The binder covers a patch of helix and loop on a DUF6883 domain-containing protein from Verrucomicrobia subdivision 6. It is an antibody Fv with a heavy chain (HC) and a light chain (LC).

Target sequence: MSSHDWQIEKSKITDYLLNERHPQGKAKALWFQSHGFHRKKWRVLLNSIRALLENRESEVMTNSPFGCRIVIRGTIPTPQGNPVRIITVWQRDRQTLAPRLITAYPDRR

Starting design: VH: DVQLQESGPGLVKPSQSLSLTCSVTGYSISGQALWNWIRQFPGNKLEWMGYIDNEGRTAYNPSLKNRVSITRDTSKNQFFLKLNSVTAEDTARYYCTRKYSFTDYWGQGTLVTVSA VL: DIVMTQSQKFMSTSVGDRVSITCKASQNINEYLAWYQQKPGQSPKLLIYSADSRSTGVPDRFTGSGSGTDFTLTINNMKSEDLADYFCQQRFTSPMTFGAGTKLELK

Predicted starting complex, target first:
Amino acid sequence: MSSHDWQIEKSKITDYLLNERHPQGKAKALWFQSHGFHRKKWRVLLNSIRALLENRESEVMTNSPFGCRIVIRGTIPTPQGNPVRIITVWQRDRQTLAPRLITAYPDRR
Amino acid sequence: DVQLQESGPGLVKPSQSLSLTCSVTGYSISGQALWNWIRQFPGNKLEWMGYIDNEGRTAYNPSLKNRVSITRDTSKNQFFLKLNSVTAEDTARYYCTRKYSFTDYWGQGTLVTVSA
Amino acid sequence: DIVMTQSQKFMSTSVGDRVSITCKASQNINEYLAWYQQKPGQSPKLLIYSADSRSTGVPDRFTGSGSGTDFTLTINNMKSEDLADYFCQQRFTSPMTFGAGTKLELK
């Protein structure tokens, strides 16, 4: 039930979202790092994403045979002090499981 | 190797506009960063005035009541502060700064005195 | 506006001491707090970002701690070059506001 139960794996943040050497995540990592998010302080980004879940601006759910994909948009604070808009994508594989973070990236609208 | 240098008049009369230039070397102001103006009053109080980002978007301290504008000229690699309708309370040392990632570069600051 | 309070305007200390400077936010700012050092005649210099992360080149005797509303900058093994003004700044909500500063002085 609670967004506290939603899964944000450390490796998703350290190895993907804040890893400038990741083949598919490099652009996202450079963007987050330019706003002051550092891999060695990965909990700062984790906490910003958790705060987004408590203050969602929009949430869109899409069901499929493979579960439910959840897209949440909103604004997060950054270590530099300018707020930024992001999109987070989550997957709930079954109704009995908590959603897990798939990715996050800038919402350029 | 990023350097910021403030320039402009050191003395401004009340009710006039204060205009300052920040000249940037060692980095393009079109690169990813926040370009800030911060002032320090007599007695050392610091006040964030606003920023312009690499795309030209601005944010301002509401305490300045729309008296402030920040603009840029990317061809000269400069950004500017304009503060309208100044009073003696606007006497301060004015700094331009660059915030990028985990770094925070400041100019040396320029003293602006508002006096008749 | 979020008010940042540094209740100690002056602190007297000696070389070798452990010094703690406090900063209190008027509302929750999570961990979005910076500490600045300013020596006479110089611009402020970033010491700590994100409450506990040292900026590049900052000695490990400087440590930051806290979250929410109560924050502390601690200087272990105080040195004479650490005599300066220290300011906290919140970066959680615009406008980004500063504390009034704490000046470290020798006894």
């Amino acid at each position: 039930m609670s967004s506290h139960d939603w899964q944000i794996e450390k490796s998703k943040i350290t190895d993907y979202l804040l890893n400038e050497r990741h083949p598919q995540g490099k652009a996202k990592a450079l963007w987050f790092q330019s706003h002051g998010f550092h891999r060695k302080k990965w909990r700062v980004l984790l906490n910003s994403i958790r705060a987004l879940l408590e203050n969602r601006e929009s949430e869109v759910m899409t069901n499929s045979p493979f579960g439910c994909r959840i897209v949440i948009r909103g604004t997060i604070p950054t270590p530099q002090g300018n707020p930024v808009r992001i999109i987070t994508v989550w997957q709930r594989d079954r109704q009995t499981l908590a959603p897990r973070l798939i990715t996050a990236y800038p919402d350029r609208r | 190797d990023v350097q910021l240098q403030e320039s402009g008049p050191g003395l401004v009369k009340p009710s006039q506009s204060l205009s300052l230039t920040c000249s940037v070397t060692g980095y393009s102001i079109s690169g990813q960063a926040l370009w800030n103006w911060i002032r320090q009053f007599p007695g050392n109080k610091l006040e964030w005035m606003g920023y312009i980002d690499n795309e030209g978007r601005t944010a301002y301290n509401p305490s300045l009541k729309n008296r402030v504008s920040i603009t840029r000229d990317t061809s000269k690699n400069q950004f500017f502060l304009k503060l309208n309708s100044v009073t003696a309370e606007d006497t301060a040392r004015y700094y331009c700064t660059r915030k990028y990632s985990f770094t925070d570069y400041w100019g040396q600051g320029t003293l602006v005195t508002v006096s008749a | 506006d979020i008010v940042m309070t540094q209740s100690q305007k002056f602190m007297s200390t000696s070389v070798g001491d452990r010094v703690s400077i406090t900063c209190k936010a008027s509302q929750n700012i999570n961990e979005y707090l910076a500490w600045y050092q300013q020596k006479p005649g110089q611009s402020p210099k970033l010491l700590i970002y994100s409450a506990d992360s040292r900026s590049t080149g900052v000695p490990d005797r400087f440590t930051g701690s806290g979250s929410g509303t109560d924050f502390t900058l601690t200087i272990n093994n105080m040195k004479s070059e650490d005599l300066a003004d220290y300011f906290c700044q919140q970066r959680f909500t615009s406008p980004m506001t500063f504390g009034a500063g704490t000046k470290l002085e020798l006894k």

Binder residues carry HC or LC and are numbered sequentially along each chain; residues without a prefix are the target's. Every structure and every effect on binding is a computational prediction, not a measurement. Each design is made from the baseline, the best design so far, and compared with it.

The first design combines LC p.Glu31Tyr and LC p.Met96Leu. LC Glu31 hydrogen-bonds to Asn47, and LC Met96 rests against Gly81. With these mutations, the modelled complex seems far more loosely bound. No reliable pose emerges, so the new contacts are unknown. Losing the carboxylate that partners Asn47 may matter, but either mutation could be responsible.

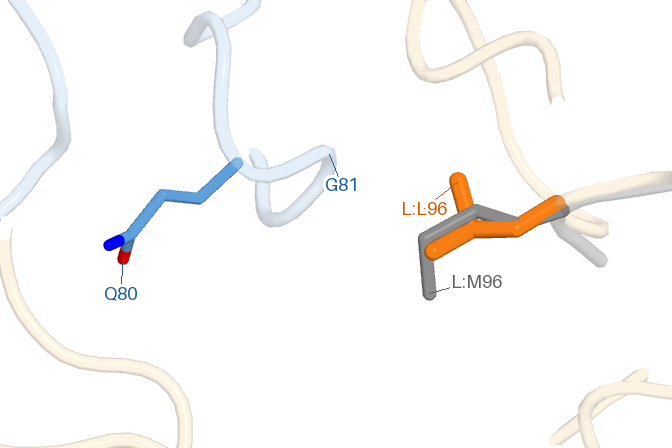
LC p.Met96Leu beside target Gln80 and Gly81, with the old side chain in gray, the new one in orange and the target in blue. Here and below, any dashes link polar atoms that lie close in one sampled model; only those that persist from model to model count as bonds in the text.

LC p.Ser53Ala changes a residue that grazes Lys41. It comes with LC p.Arg91Asn, where the arginine hydrogen-bonds to the Pro79 backbone and lies along Pro79, Gln80 and Gly81. The computed verdict is inconsequential, and the baseline stays. LC Ala53 still grazes Lys41, LC Asn91 keeps all the arginine's contacts, and HC Leu34 gains contact with Gln80. A neutral amide can apparently serve this loop too.

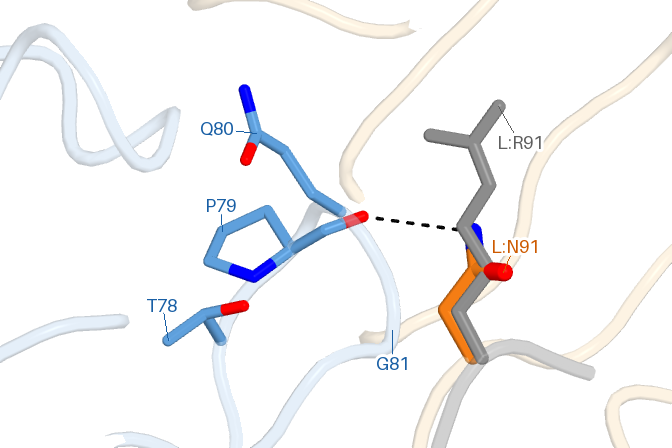
LC p.Arg91Asn with target residues Thr78 to Gly81.

Consider HC p.Ser101Gly and HC p.Phe102Arg, both in CDR-H3. HC Ser101 hydrogen-bonds to the Gln33 backbone, touches Ser34 and shares a backbone hydrogen bond with it. HC Phe102 covers Gly36, Phe37 and His38. Predicted affinity is raised, and both mutations enter the baseline.

HC Gly101 keeps the backbone bond to Ser34 and adds one to Gln80, while HC Arg102 leans on His38. HC Lys99 now meets Gln80 and bonds to its backbone, and LC Tyr49 bonds to His38. These polar links may outweigh the lost aromatic packing.

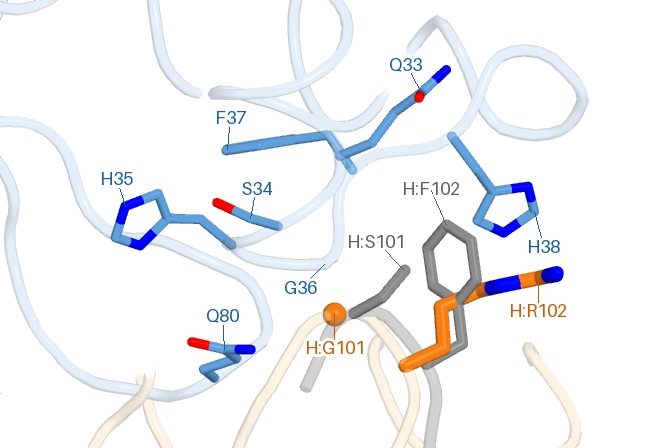
HC p.Ser101Gly and HC p.Phe102Arg with target Gln33 to His38 and Gln80.

HC p.Lys99Arg and HC p.Tyr100Phe replace the lysine at Gln80 and a tyrosine lying against Ser34. With this pair, the predicted complex seems more loosely bound. Both new residues keep the old contacts, while HC Leu34 gains contact with Gln80 and LC Arg91 loses it. The bulkier arginine or the missing hydroxyl may shift the fit around Gln80.

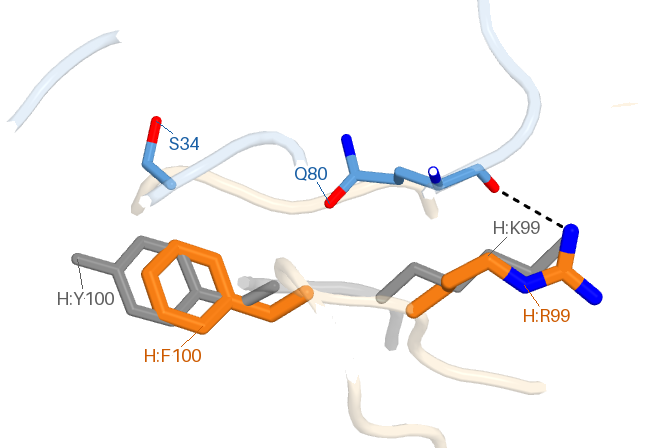
HC p.Lys99Arg and HC p.Tyr100Phe with target Ser34 and Gln80.

HC p.Gly101Ser restores serine where the glycine backbone bonds to Ser34 and Gln80, and HC p.Thr103Ser alters a residue with no stable contact. The variant is predicted to make little difference and is not kept. HC Ser101 recovers its contacts with Gln33 and Ser34, but both it and HC Lys99 lose their bonds to Gln80. This looks like an even trade, suggesting that glycine alone does not explain the earlier gain.

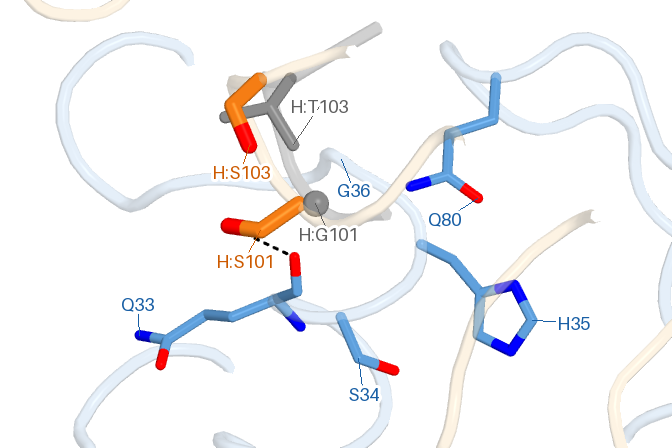
HC p.Gly101Ser and HC p.Thr103Ser with target Gln33 to Gly36 and Gln80.

Take HC p.Tyr100Lys with LC p.Glu31Lys, removing the ring against Ser34 and the acid bonded to Asn47. Predicted affinity is sharply lowered. The binder finds no dependable pose. Reversing the charge of LC Glu31 near Lys41 and Arg43 could be repulsive, though the lost ring may matter as much.

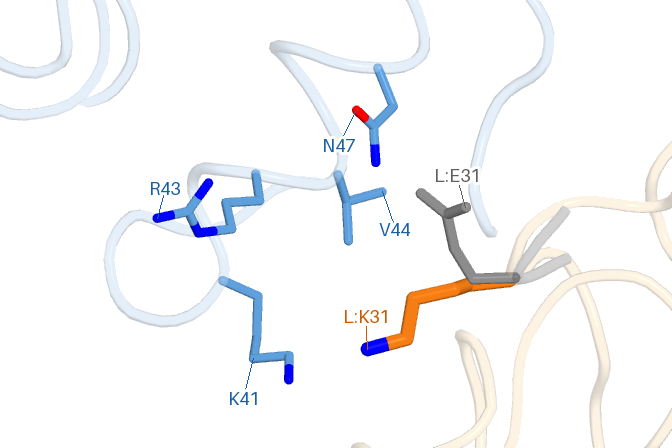
LC p.Glu31Lys, laid onto the earlier design's pose, with target Lys41, Arg43, Val44 and Asn47.

HC p.Gly56Glu changes a CDR-H2 residue with no lasting target contact. LC p.Tyr32Met replaces a CDR-L1 ring that hydrogen-bonds to Ser48 and lies against Pro77, Thr78 and Pro79. With both, the modelled complex seems far more tightly bound, and this design becomes the baseline.

HC Glu56 still makes no stable contact. LC Met32 keeps Pro77 and Thr78 but gives up Ser48 and Pro79. LC Arg91 gains packing against Pro79, and HC Gln32 gains a hydrogen bond to Ser34. A slimmer, flexible side chain may let the loop seat better, although an indirect effect of the glutamate cannot be excluded.

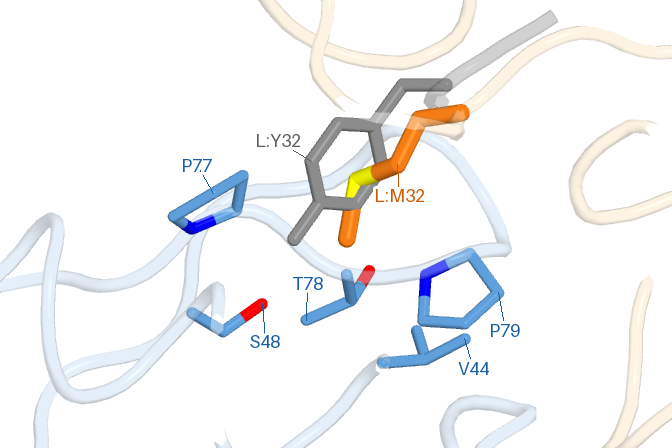
LC p.Tyr32Met with target Val44, Ser48 and Pro77 to Pro79.

HC p.Tyr100Phe, at the ring against Ser34, is now paired with LC p.Tyr49Trp, at a framework residue that only brushes His38. The computed verdict is detrimental. HC Phe100 still meets Ser34 and LC Trp49 brushes Gly36, but LC Arg91 loses its packing against Pro79 and Gln80. Both phenylalanine designs weaken that residue's contact with Gln80, hinting that the tyrosine hydroxyl helps organize the site.

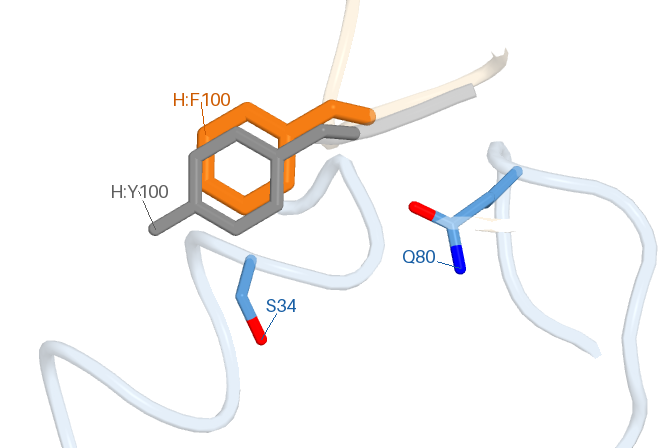
HC p.Tyr100Phe with target Ser34 and Gln80.

Consider HC p.Leu34Ala and HC p.Gly101Leu. HC Leu34 touches Gln80 and Asn82, and HC Gly101 makes backbone bonds to Ser34 and Gln80. Predicted affinity is lowered. HC Ala34 reaches only Asn82. HC Leu101 keeps both bonds and adds packing against Ser34, but LC Arg91 loses its packing with Pro79. Moving bulk between these positions probably loosens the fit around the target loop.

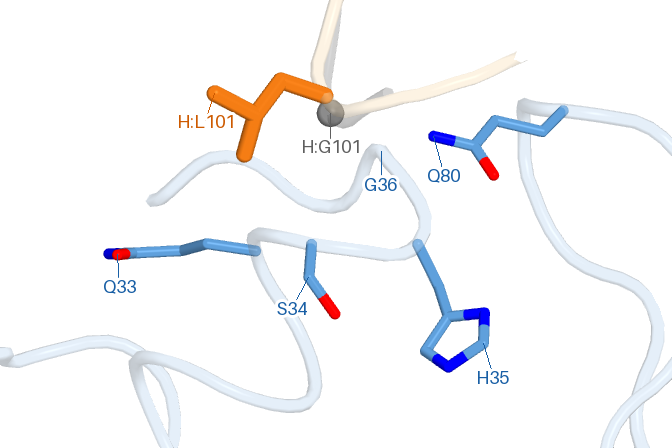
HC p.Gly101Leu with target Gln33 to Gly36 and Gln80.

HC p.Arg102Gln replaces the arginine now lying over Gly36 and His38, and LC p.Arg91Thr replaces the one along Pro79 to Gly81. With these mutations, the predicted complex seems far more loosely bound. HC Gln102 keeps its contacts, whereas LC Thr91 retains only the bond to the Pro79 backbone. Branched threonine may be unable to follow the loop as asparagine does, and the design also sheds two positive charges.

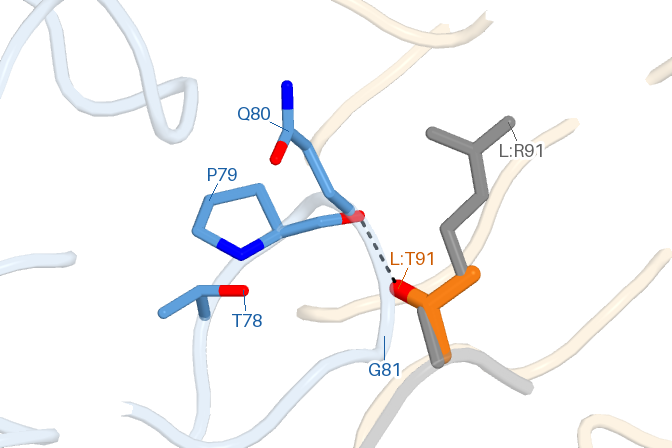
LC p.Arg91Thr with target Thr78 to Gly81.

HC p.Gly101Met adds a side chain between Ser34 and Gln80, the glycine's backbone partners. LC p.Phe92Tyr adds a hydroxyl to a ring resting on Pro77. The variant is predicted to be detrimental. HC Met101 touches Gln33 and Ser34 but loses both backbone bonds, a plausible cost. LC Tyr92 stays on Pro77, LC Asn30 bonds to Asn47, and LC Glu31 leaves Asn47 for a salt bridge with Lys41.

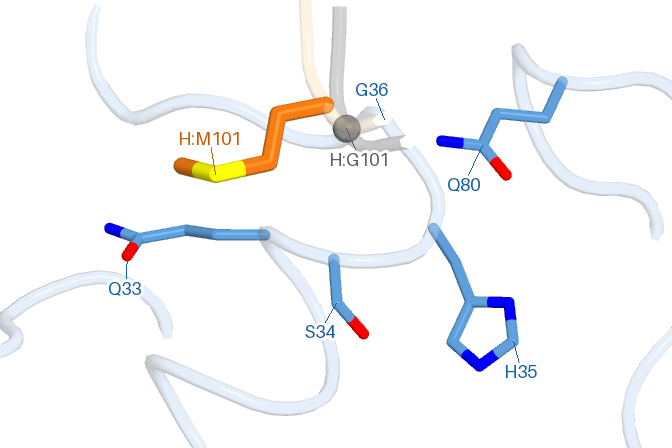
HC p.Gly101Met with target Gln33 to Gly36 and Gln80.

Take HC p.Tyr100Ile, at the ring against Ser34, with LC p.Asn30Gly, at a residue that skims Asn47. Predicted affinity is greatly lowered. HC Ile100 only grazes Ser34 and Gln80, and LC Gly30 has no stable contact. LC Glu31 again switches from Asn47 to Lys41, which also bonds to the LC Ser50 backbone. Isoleucine probably cannot replace the flat ring, and glycine may loosen CDR-L1.

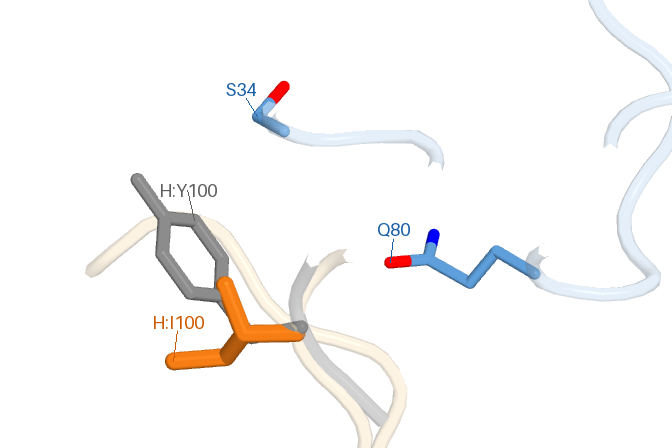
HC p.Tyr100Ile with target Ser34 and Gln80.

HC p.Tyr100Thr shortens the side chain against Ser34. LC p.Glu31Leu replaces the glutamate, which in this baseline touches Val44 as well as bonding to Asn47. With the two, the modelled complex seems far more loosely bound. No trustworthy pose results. Leucine might suit Val44 but cannot bond to Asn47. Every design so far that replaces LC Glu31 loses its pose, though always alongside another mutation.

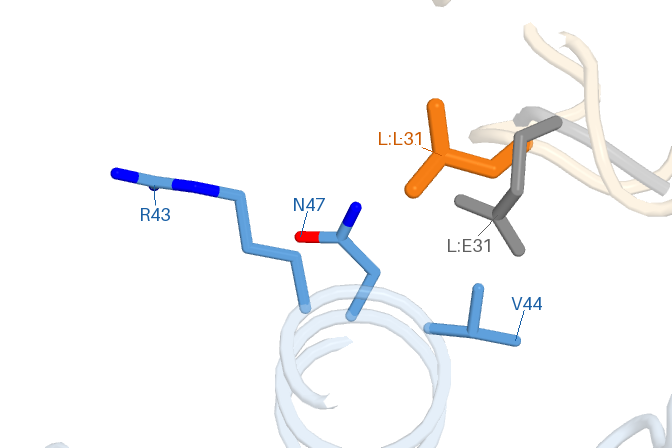
LC p.Glu31Leu with target Arg43, Val44 and Asn47.

LC p.Asp52Glu lengthens an acid salt-bridged to Lys41, and LC p.Arg91His changes the residue that bonds to Pro79 and follows the loop to Gly81. The computed verdict is strongly detrimental. LC Glu52 scarcely reaches Lys41. LC His91 bonds to the Thr78 backbone instead and keeps Pro79 and Gly81, but not Gln80. LC Ser50 gains Pro79, while HC Gln32 loses Ser34 and LC Met96 loses Gly81. Such scattered changes suggest that the whole binder shifts.

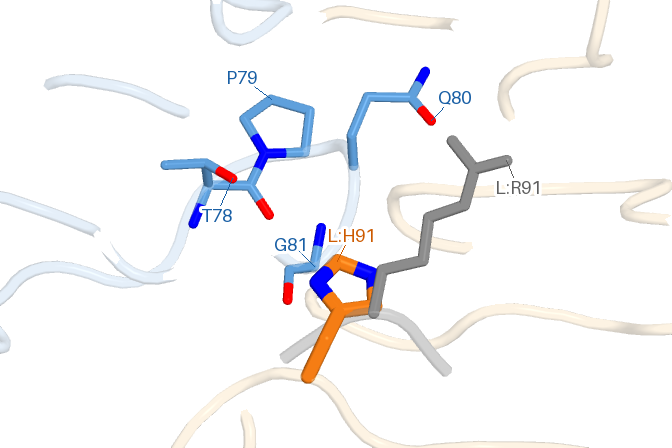
LC p.Arg91His with target Thr78 to Gly81.

Consider HC p.Gln32Tyr and HC p.Arg102Tyr. HC Gln32 sits against Ser34 and hydrogen-bonds to it and His35, while HC Arg102 covers Gly36 and His38. Predicted affinity is lowered. HC Tyr32 merely brushes Trp31 and Ser34, and HC Tyr102 keeps only His38. A rigid ring seems a poor substitute for an amide that can both donate and accept hydrogen bonds.

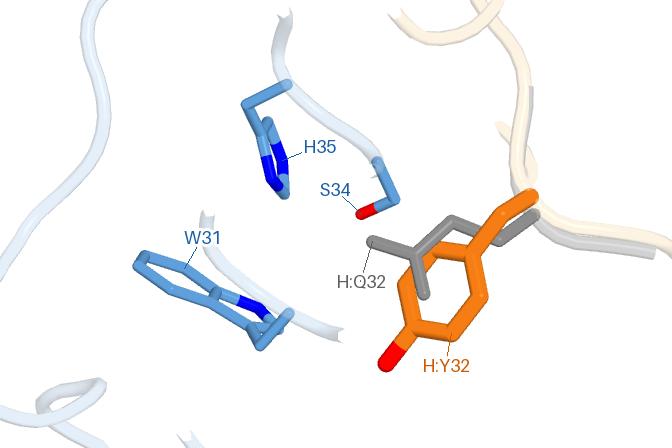
HC p.Gln32Tyr with target Trp31, Ser34 and His35.

LC p.Asp52Thr removes the charge paired with Lys41, and LC p.Phe92Leu removes the ring on Pro77. With these mutations, the predicted complex seems more loosely bound. LC Thr52 hydrogen-bonds to Lys41, as does the LC Ser50 backbone. LC Leu92 still touches Pro77 and LC Met32 gains Val44, but HC Gln32 loses Ser34. Neutral hydrogen bonds may not fully replace the salt bridge.

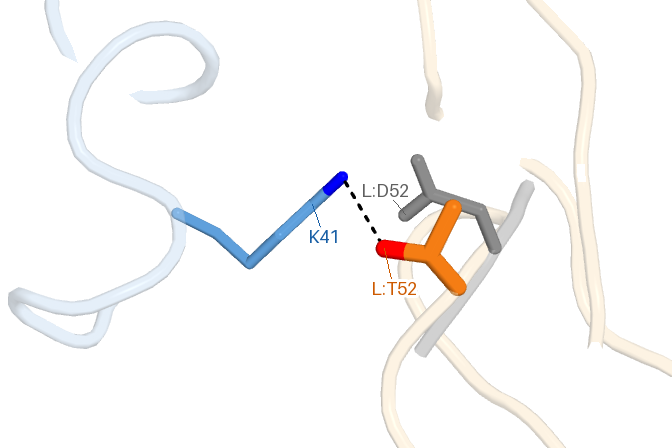
LC p.Asp52Thr with target Lys41.

HC p.Gln32His replaces the amide bonded to Ser34 and His35, and LC p.Phe92Val shrinks the side chain on Pro77. The variant is predicted to be strongly detrimental. HC His32 touches Ser34 but makes neither hydrogen bond, and LC Val92 still meets Pro77. The lost bonds probably contribute, and valine offers proline less surface than an aromatic ring does.

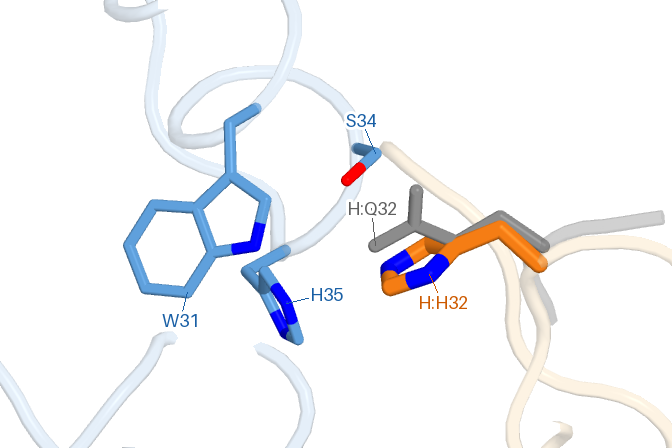
HC p.Gln32His with target Trp31, Ser34 and His35.

Take HC p.Tyr100Trp, which enlarges the ring against Ser34, with LC p.Arg91Gly, which removes the side chain along Pro79 to Gly81. Predicted affinity is sharply lowered. HC Trp100 still meets Ser34, and LC Met96 gains Asn82. LC Gly91 loses the Pro79 bond and only skims Pro77, Thr78, Gly81 and Pro83. Leaving the loop unsupported is a likely cause, though tryptophan's part cannot be separated.

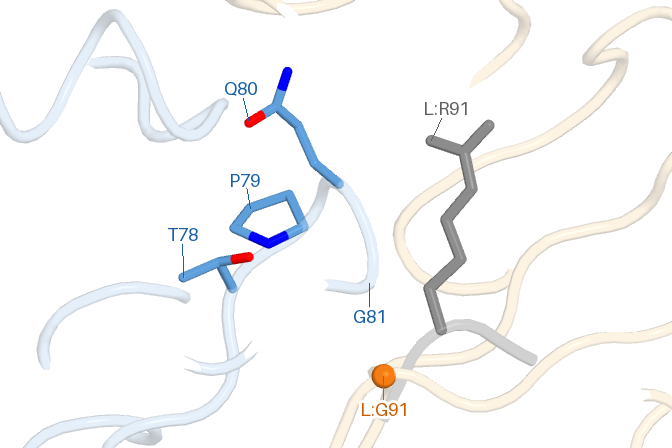
LC p.Arg91Gly with target Thr78 to Gly81.

The best design overall carries HC p.Gly56Glu, HC p.Ser101Gly, HC p.Phe102Arg and LC p.Tyr32Met. It is predicted to bind far better than the starting design, with a confidently modelled interface.

Final design: VH: DVQLQESGPGLVKPSQSLSLTCSVTGYSISGQALWNWIRQFPGNKLEWMGYIDNEERTAYNPSLKNRVSITRDTSKNQFFLKLNSVTAEDTARYYCTRKYGRTDYWGQGTLVTVSA VL: DIVMTQSQKFMSTSVGDRVSITCKASQNINEMLAWYQQKPGQSPKLLIYSADSRSTGVPDRFTGSGSGTDFTLTINNMKSEDLADYFCQQRFTSPMTFGAGTKLELK

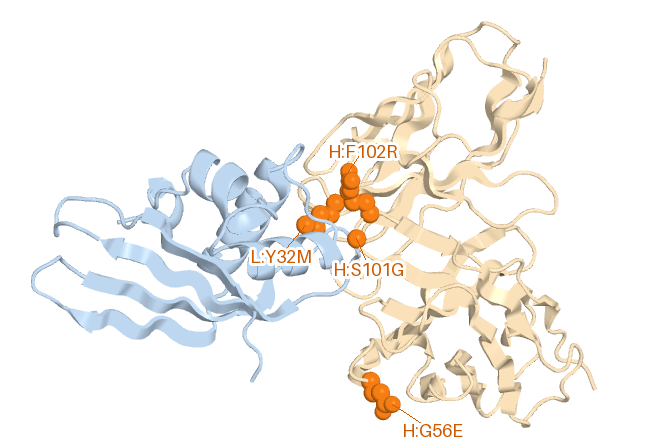
The whole final complex, with the target in pale blue, the binder in pale orange and side chains that differ from the start as orange spheres.

Because mutations come in pairs, preferences at single positions are inferences. Along the target's Pro77 to Asn82 loop, the predictions favor close packing: flexible LC Met32 and aromatic LC Phe92 at Pro77, supported farther along by HC Leu34, HC Tyr51, HC Lys99 and LC Met96. LC position 91 suits a polar side chain that both bonds to the Pro79 backbone and lies along Pro79 to Gly81. Arginine does this, as does asparagine in the starting background.

At Ser34 to His38, they favor the amide of HC Gln32, the phenolic ring of HC Tyr100, a small glycine or serine at HC position 101, and arginine at HC position 102. Around Lys41 and Asn47 they favor acids, with LC Asp52 forming the salt bridge and LC Glu31 the hydrogen bond.

The predictions argue against replacing LC Glu31 or HC Tyr100, putting a ring at HC position 32, adding bulk at HC position 101, and using threonine, histidine or glycine at LC position 91.